Researcher: The target is a HEPN domain from Roseburia: MIKANSYYSIACNEFWYLRDAVSPVYCNPAAASAQQIAEKMLKSVAELVCTGIEKLMTSHNLRALYDEIKRVDTSLQLERKDLALLKDYYYDARYPGDNFVIVTVDELREALEIMLDVVEAVNCWRTSHELEILIDDPRGEFQSAMSRLKQKF

The starting design is an 81-residue minibinder: SRKYSAEEIRRLIREYEGSAAAEALAEAAAGSGEEGDRARLHFEGIQAQIESLRQLLDAGSQDYRRIDILYSVFVSSLAQL

A model of the two together, with the target as the first chain:
Amino acid sequence: MIKANSYYSIACNEFWYLRDAVSPVYCNPAAASAQQIAEKMLKSVAELVCTGIEKLMTSHNLRALYDEIKRVDTSLQLERKDLALLKDYYYDARYPGDNFVIVTVDELREALEIMLDVVEAVNCWRTSHELEILIDDPRGEFQSAMSRLKQKF
Amino acid sequence: SRKYSAEEIRRLIREYEGSAAAEALAEAAAGSGEEGDRARLHFEGIQAQIESLRQLLDAGSQDYRRIDILYSVFVSSLAQL
């Protein structure tokens, strides 16, 4: 764990925690964590390139964050529909109500893949602007975690 | 430390704004359909980059990392014209 006070470094610490903690037993908190990591990764880009977005920086809406980044810089490329799916886990996997879901292992794997797409896209973006990256191979580092989710009971 | 001077940044902005490429992009952005939508996104991105750079430079901002990143984004956007 690194000692840092930035969206990017906090997201990296959460990534390493999730990598080590994920299991097929507790899918809801893992899916919510995947959403939080993606949110902080996008905020780490937005805080560098966007202006006048104070309200947006309190948002959990990943598509809105991505859209604001694209208004300034189109080189960050993500599937907008995937971000909508991941946004749902901030609320629907954490709070009771009509939309509450019990996240299946398959759904958790999908959320983790989307989170990995975001982390990889932010890596490419940071590298292209000569910024440090802290997670050299996000998908490779997460391979053991994904394998744990393939175990059947 | 700052990688680009304020004068270098302002000069590139002036050169772009006076260019045929800027005129062509603005005209394309007024169009319709998918091509017009892509041009509008590109045009609005460059305008946002210019506004942000000007605001930081006019304020005498010492956030050189942010200025350098925004300038890098601007240069990349121009290369796509």

How does it sit?

Modeller: All structures and outcomes here come from computation, not from experiment. The binder's fourth helix lays Ile69, Leu70 and Val73 across target Leu48, Val49, Asp73, Trp125, His129 and Leu131, while its Arg66 and Ser72 add hydrogen bonds. On the third helix, Leu41, Gly45 and Gln49 meet the target's stretch from Lys70 to Thr74. Binder Lys3, in a loop, forms a salt bridge with target Glu130.

Researcher: What's Leu41Glu likely to do to binding?

Modeller: Likely nothing. Binder Leu41 rests against target Lys70 and Thr74, whereas glutamate finds no lasting partner. That packing appears dispensable, and the starting design remains the parent sequence, the one each variant is built on and compared with.

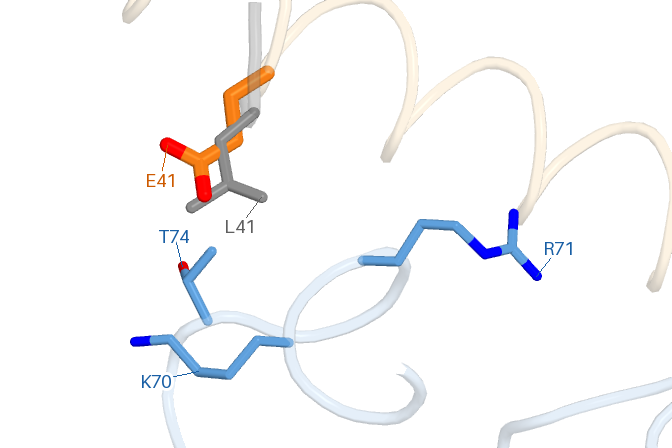
Leu41Glu near target Lys70, Arg71 and Thr74, with the old side chain gray, the new one orange and target residues blue. Throughout, dashed lines are the polar contacts of just the one model drawn; the discussion ignores those that don't recur across predictions.

Researcher: Predict the outcome of Gln49Ser on complex formation.

Modeller: Complex formation is predicted to be disfavoured. Binder Gln49 hydrogen-bonds to the backbone of target Val72, and serine may be too short to do so. The variant has no reliable placement on the target, so that is only an inference. Glutamine stays.

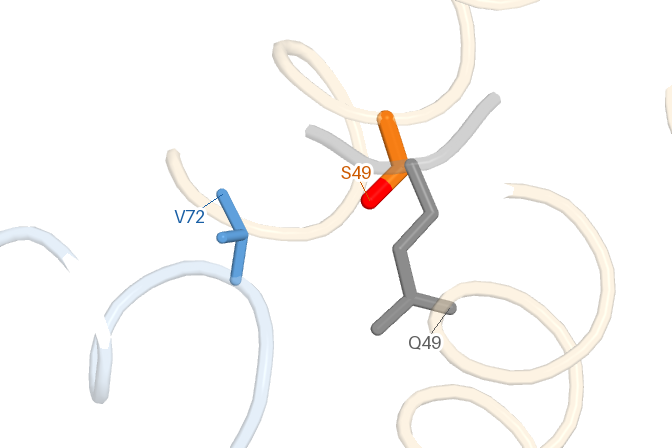
Gln49Ser beside target Val72.

Researcher: What happens to binding if we go with Gly45Ala?

Modeller: It's predicted to improve greatly. Glycine makes a backbone-to-backbone hydrogen bond with target Arg71; alanine instead packs against target Val72. Binder His42 also gains a hydrogen bond to target Thr74, and binder Ser72 settles against target His129, though binder Leu41 and Arg66 lose some packing. The methyl group plausibly covers nonpolar surface while steadying the third helix. Ala45 enters the parent sequence.

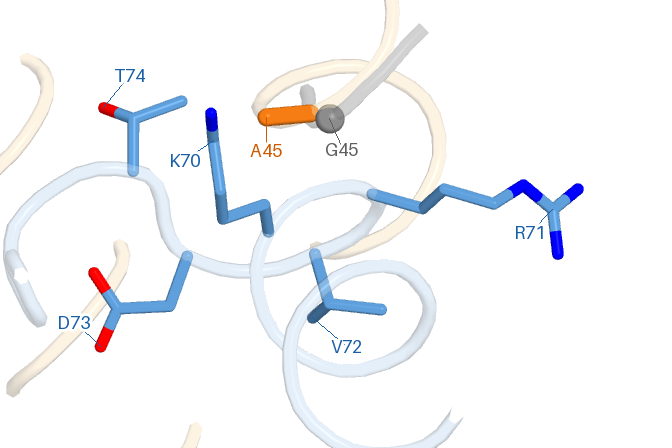
Gly45Ala with target Lys70, Arg71, Val72, Asp73 and Thr74.

Researcher: How would you describe the impact of Gln49Met on binding?

Modeller: Strongly negative, most likely. Methionine has roughly glutamine's reach but cannot donate a hydrogen bond to the backbone of target Val72. Again the complex can't be modelled with confidence. Together with serine, this suggests the position needs both length and a polar tip, so Gln49 is retained.

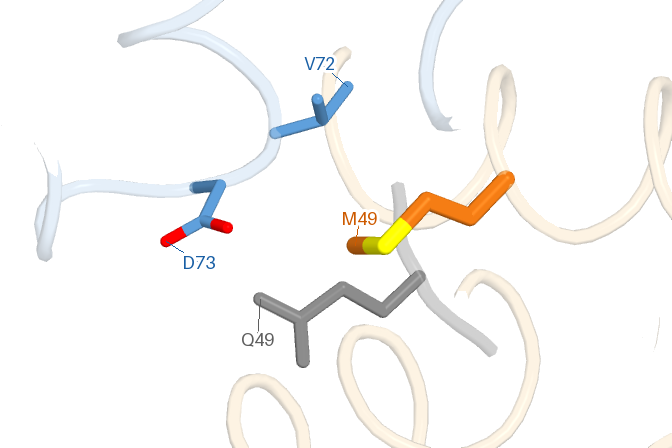
Gln49Met near target Val72 and Asp73.

Researcher: What's the effect of Lys3Arg + Ser72Arg + Val73Leu on binding?

Modeller: Negative, as predicted. Binder position 3 loses its salt bridge to target Glu130, and the new Arg72 takes over that partner, giving up serine's hydrogen bond and packing with target His129. Binder Leu73 touches the same residues as valine. Hydrogen bonds appear at target Thr51, but binder His42 and Ala45 lose their contacts, suggesting the third helix shifts. No single replacement can be blamed, and none is kept.

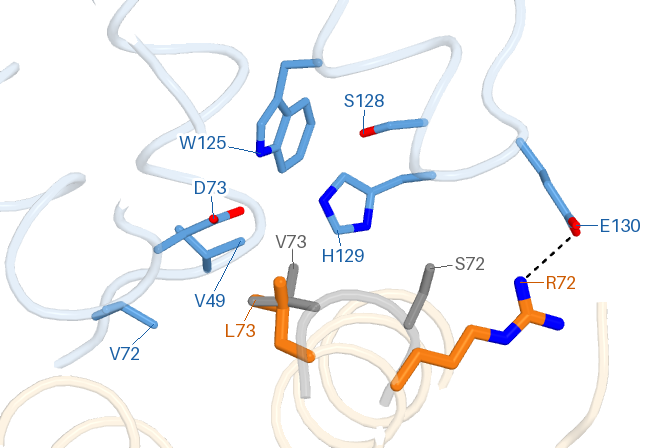
Val73Leu and Ser72Arg among target Val49, Asp73, Trp125, His129 and Glu130.

Researcher: What's Arg65Leu likely to do to binding?

Modeller: Likely enhance it. Arg65, on the binder's fourth helix, sits close to another positive charge, target Arg126. Leucine instead packs against target Leu48, and binder Arg66 regains its own contact with that residue. Relief of repulsion and added nonpolar contact may both contribute. Leu65 joins the parent sequence.

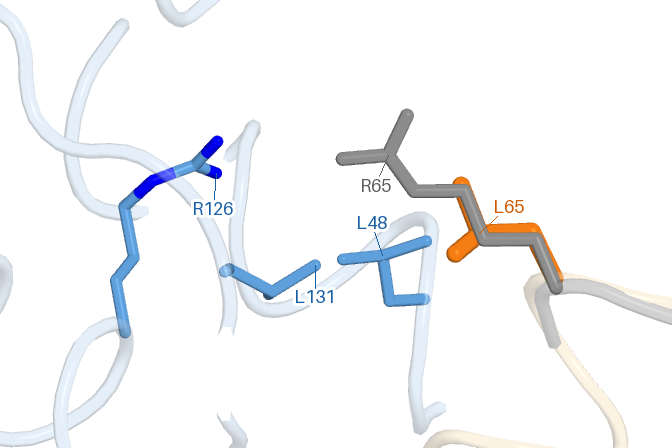
Arg65Leu with target Leu48, Arg126 and Leu131.

Researcher: Predict the outcome of Leu65Tyr on complex formation.

Modeller: It's predicted to leave complex formation about the same. Tyrosine keeps the contact with target Leu48 and also reaches target Leu131, without evident benefit. An uncharged side chain that can pack here seems sufficient, so leucine stays.

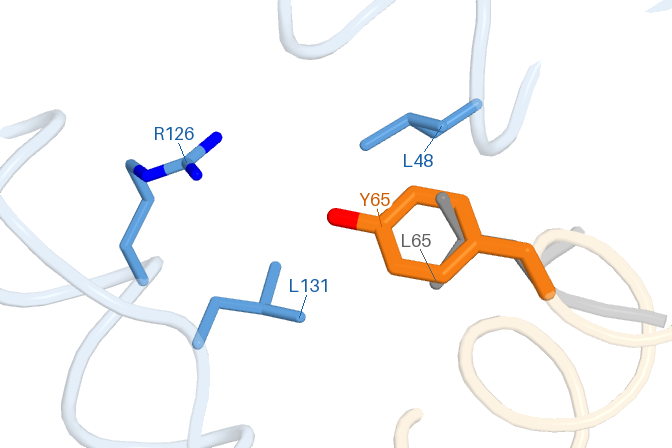
Leu65Tyr with target Leu48, Arg126 and Leu131.

Researcher: What happens to binding with His42Gln + Leu70Val + Val73Leu?

Modeller: Predicted binding gets much weaker. Binder Gln42 lacks histidine's hydrogen bond to target Thr74. Binder Val70 still touches target Val49, which the larger Leu73 now reaches too. Despite some added packing elsewhere, binder Ala45 comes off target Val72, and binder Ser72 no longer rests against target His129. The lost bond or the reshaped helix face could be responsible. The parent sequence is unchanged.

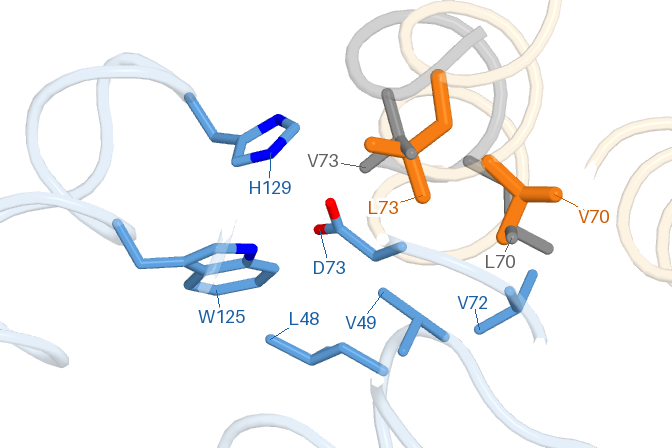
Val73Leu and Leu70Val among target Leu48, Val49, Asp73, Trp125 and His129.

Researcher: How would you describe the impact of Glu44Asp?

Modeller: Negligible, most likely. Either acid on the binder's third helix only grazes target Arg71, so shortening the side chain probably has little to disturb. Binder Ile69 loses contact with target Leu48 at no apparent cost. This variant isn't carried forward.

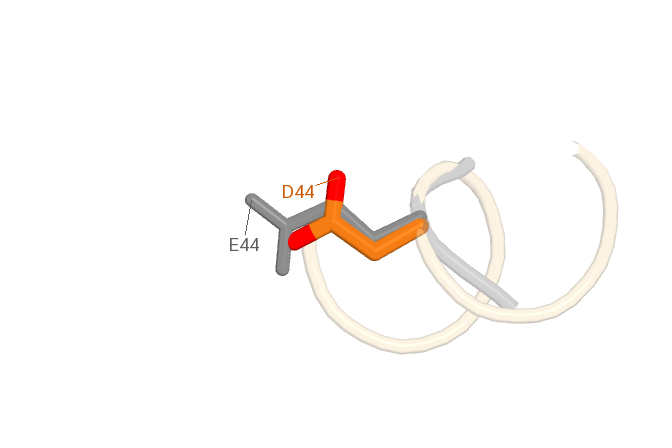
Glu44Asp, with no target residue near enough to be drawn.

Researcher: What's the effect of Ala45Ser + Ser72Arg + Val73Leu?

Modeller: Negative, and the predicted loss is large. Binder Ser45 hydrogen-bonds to the backbone of target Val72 in place of alanine's packing. Binder Arg72 again trades target His129 for a salt bridge with target Glu130, while Leu73 keeps valine's partners. Hydrogen bonds form to target Thr51, but packing is lost between binder Gln49 and target Val72, and between binder Ile69 and target Leu131. The new polar contacts apparently don't compensate for a poorer fit, though the replacements can't be judged separately. All are dropped.

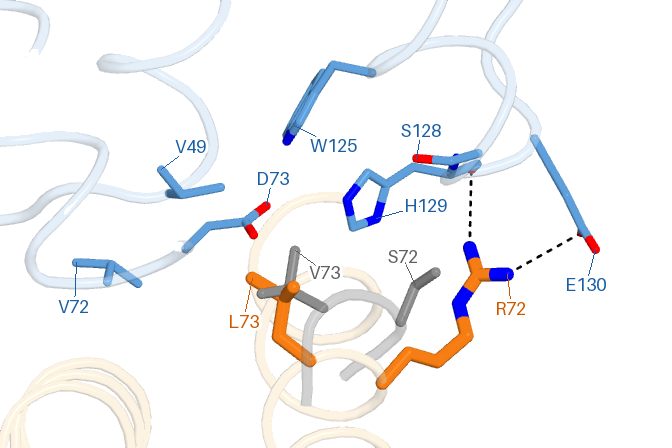
Val73Leu and Ser72Arg near target Asp73, Trp125, Ser128, His129 and Glu130.

Researcher: What's Leu12Arg + Leu41Asp + Glu44Asp likely to do to binding?

Modeller: Likely enhance it, though the contacts don't explain why. Position 12, on the binder's first helix, has no stable target contact before or after. Binder positions 41 and 44 still only brush target Thr74 and Arg71, respectively, and binder Ile69 leaves target Leu48. Swapping leucines for charged residues might suit positions exposed to water, but that is conjecture. All three pass into the parent sequence.

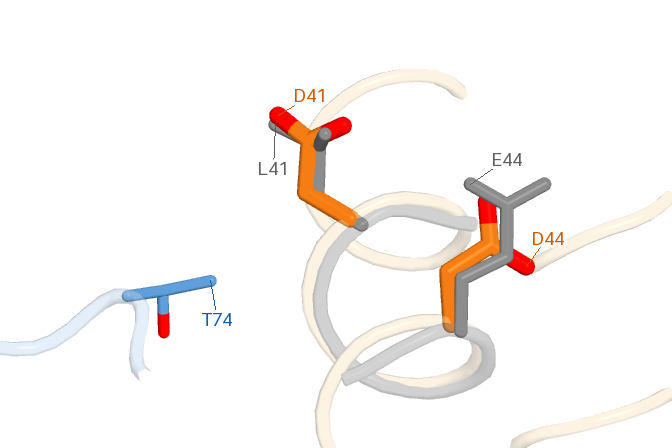
Leu41Asp and Glu44Asp with target Thr74.

Researcher: Predict the outcome of Arg66Phe on complex formation.

Modeller: It's predicted to be disfavoured. Binder Arg66 lies against target Leu48 and hydrogen-bonds to the backbone of target Cys50. Phenylalanine spreads over the target from Glu47 to Thr51 but cannot make that bond. Binder Ala48 also loses target Val72, and binder Leu70 loses target Val49, so the ring may gain its contacts at its neighbours' expense. Arginine stays.

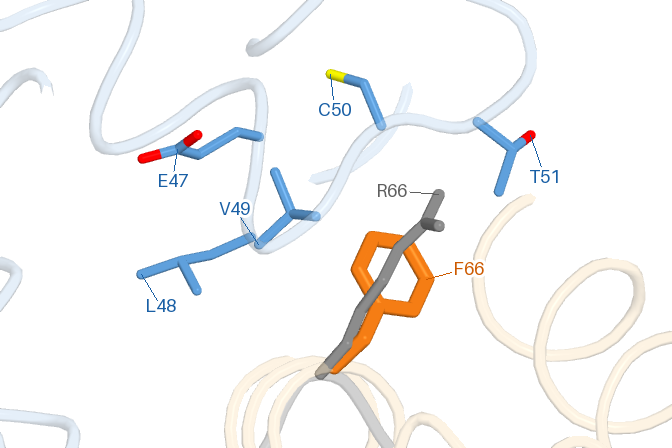
Arg66Phe with target Glu47, Leu48, Val49, Cys50 and Thr51.

Researcher: What happens to binding if we go with Val73Tyr?

Modeller: It's expected to get much weaker. Binder Val73 nestles against target Asp73 and His129, and a large aromatic ring may not fit there. No dependable arrangement emerges for this variant, so crowding remains an inference. The parent sequence keeps valine.

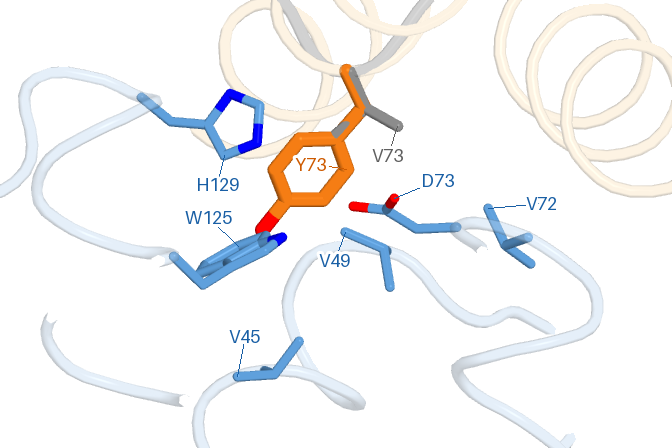
Val73Tyr laid onto the parent sequence's pose, among target Val45, Val49, Val72, Asp73, Trp125 and His129.

Researcher: How would you describe the impact of Lys3Arg alone?

Modeller: Negligible, most likely. Both side chains bridge from the binder's loop to target Glu130, so the positive charge seems to matter more than the group carrying it. Lysine remains in place.

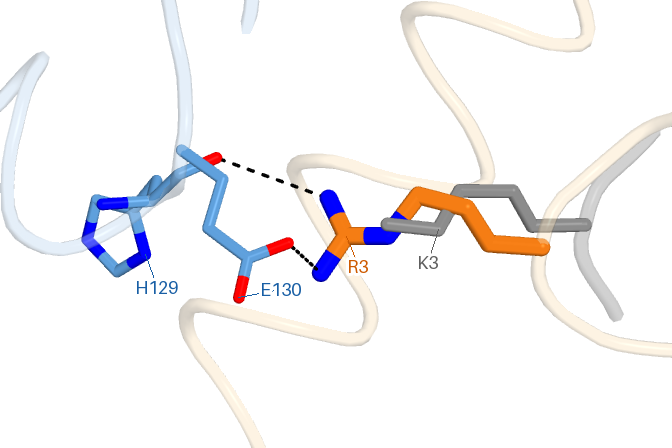
Lys3Arg beside target His129 and Glu130.

Researcher: What's the effect of Asp41Tyr + Ala48Glu + Ser76Leu?

Modeller: Negative, by a wide predicted margin. Binder Tyr41 packs against target Lys70 and Thr74 and hydrogen-bonds to that lysine's backbone, where aspartate made little contact. Binder Glu48 keeps alanine's contact with target Val72 and adds a salt bridge to target Arg71. Binder Leu76 meets target Ser128, whereas serine only skimmed target His129. These gains don't explain the loss; partly burying glutamate's charge is one possibility, but no variant isolates it. None is kept.

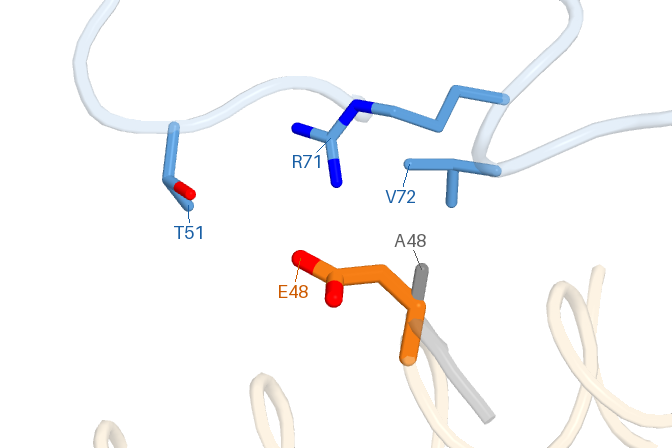
Ala48Glu with target Thr51, Arg71 and Val72.

Researcher: What's Lys3Glu likely to do to binding?

Modeller: Likely diminish it. The salt bridge to target Glu130 gives way to two negative charges close together. With lysine and arginine performing alike, this points to a preference for positive charge, and binder Lys3 stays.

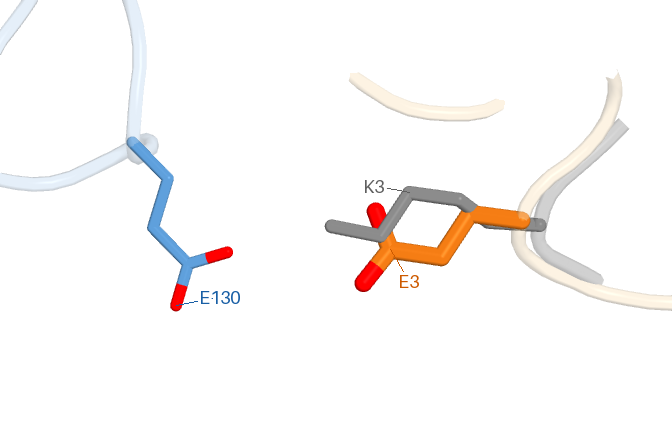
Lys3Glu beside target Glu130.

Researcher: Which design comes out best overall?

Modeller: The one carrying Leu12Arg + Leu41Asp + Glu44Asp + Gly45Ala + Arg65Leu. It is predicted to bind far better than the start, with a confidently modelled interface: SRKYSAEEIRRRIREYEGSAAAEALAEAAAGSGEEGDRARDHFDAIQAQIESLRQLLDAGSQDYLRIDILYSVFVSSLAQL

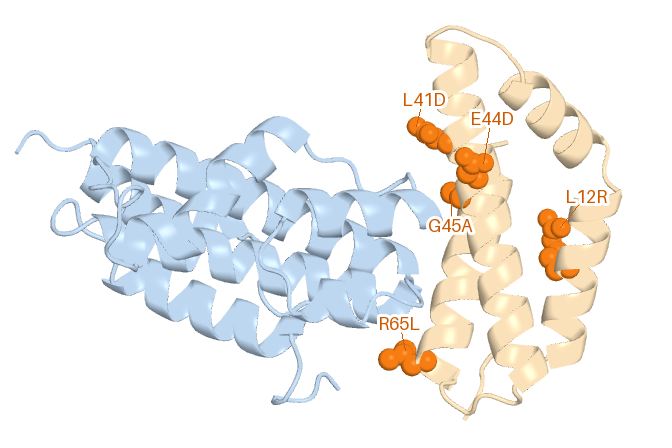
The whole final complex, with the target pale blue, the binder pale orange and side chains that differ from the start as orange spheres.

Researcher: So what does this target want from a binder?

Modeller: The predictions favor close nonpolar packing supported by particular polar contacts. On the binder's third helix, that means alanine at 45 against target Val72, with binder Ala48 alongside, and glutamine at 49 to reach the target's backbone. Peripheral positions 41 and 44 accept acidic residues.

On the fourth helix, they favor leucine or tyrosine at 65 against target Leu48, and arginine at 66 for the backbone of target Cys50. Binder Ile69 and Leu70 cover target Trp125, Leu131 and Val49, while the binder's small Ser72 and compact Val73 meet target His129. Binder position 3 does best with a positive charge facing target Glu130.

They argue against like charges near target Arg126 or Glu130, losing the hydrogen bonds from binder positions 49 and 66, and bulk at binder position 73. Tyrosine fares badly there, as does every variant with leucine, although leucine always comes with other replacements. Extra contacts alone don't ensure better predicted binding, especially when existing packing is lost.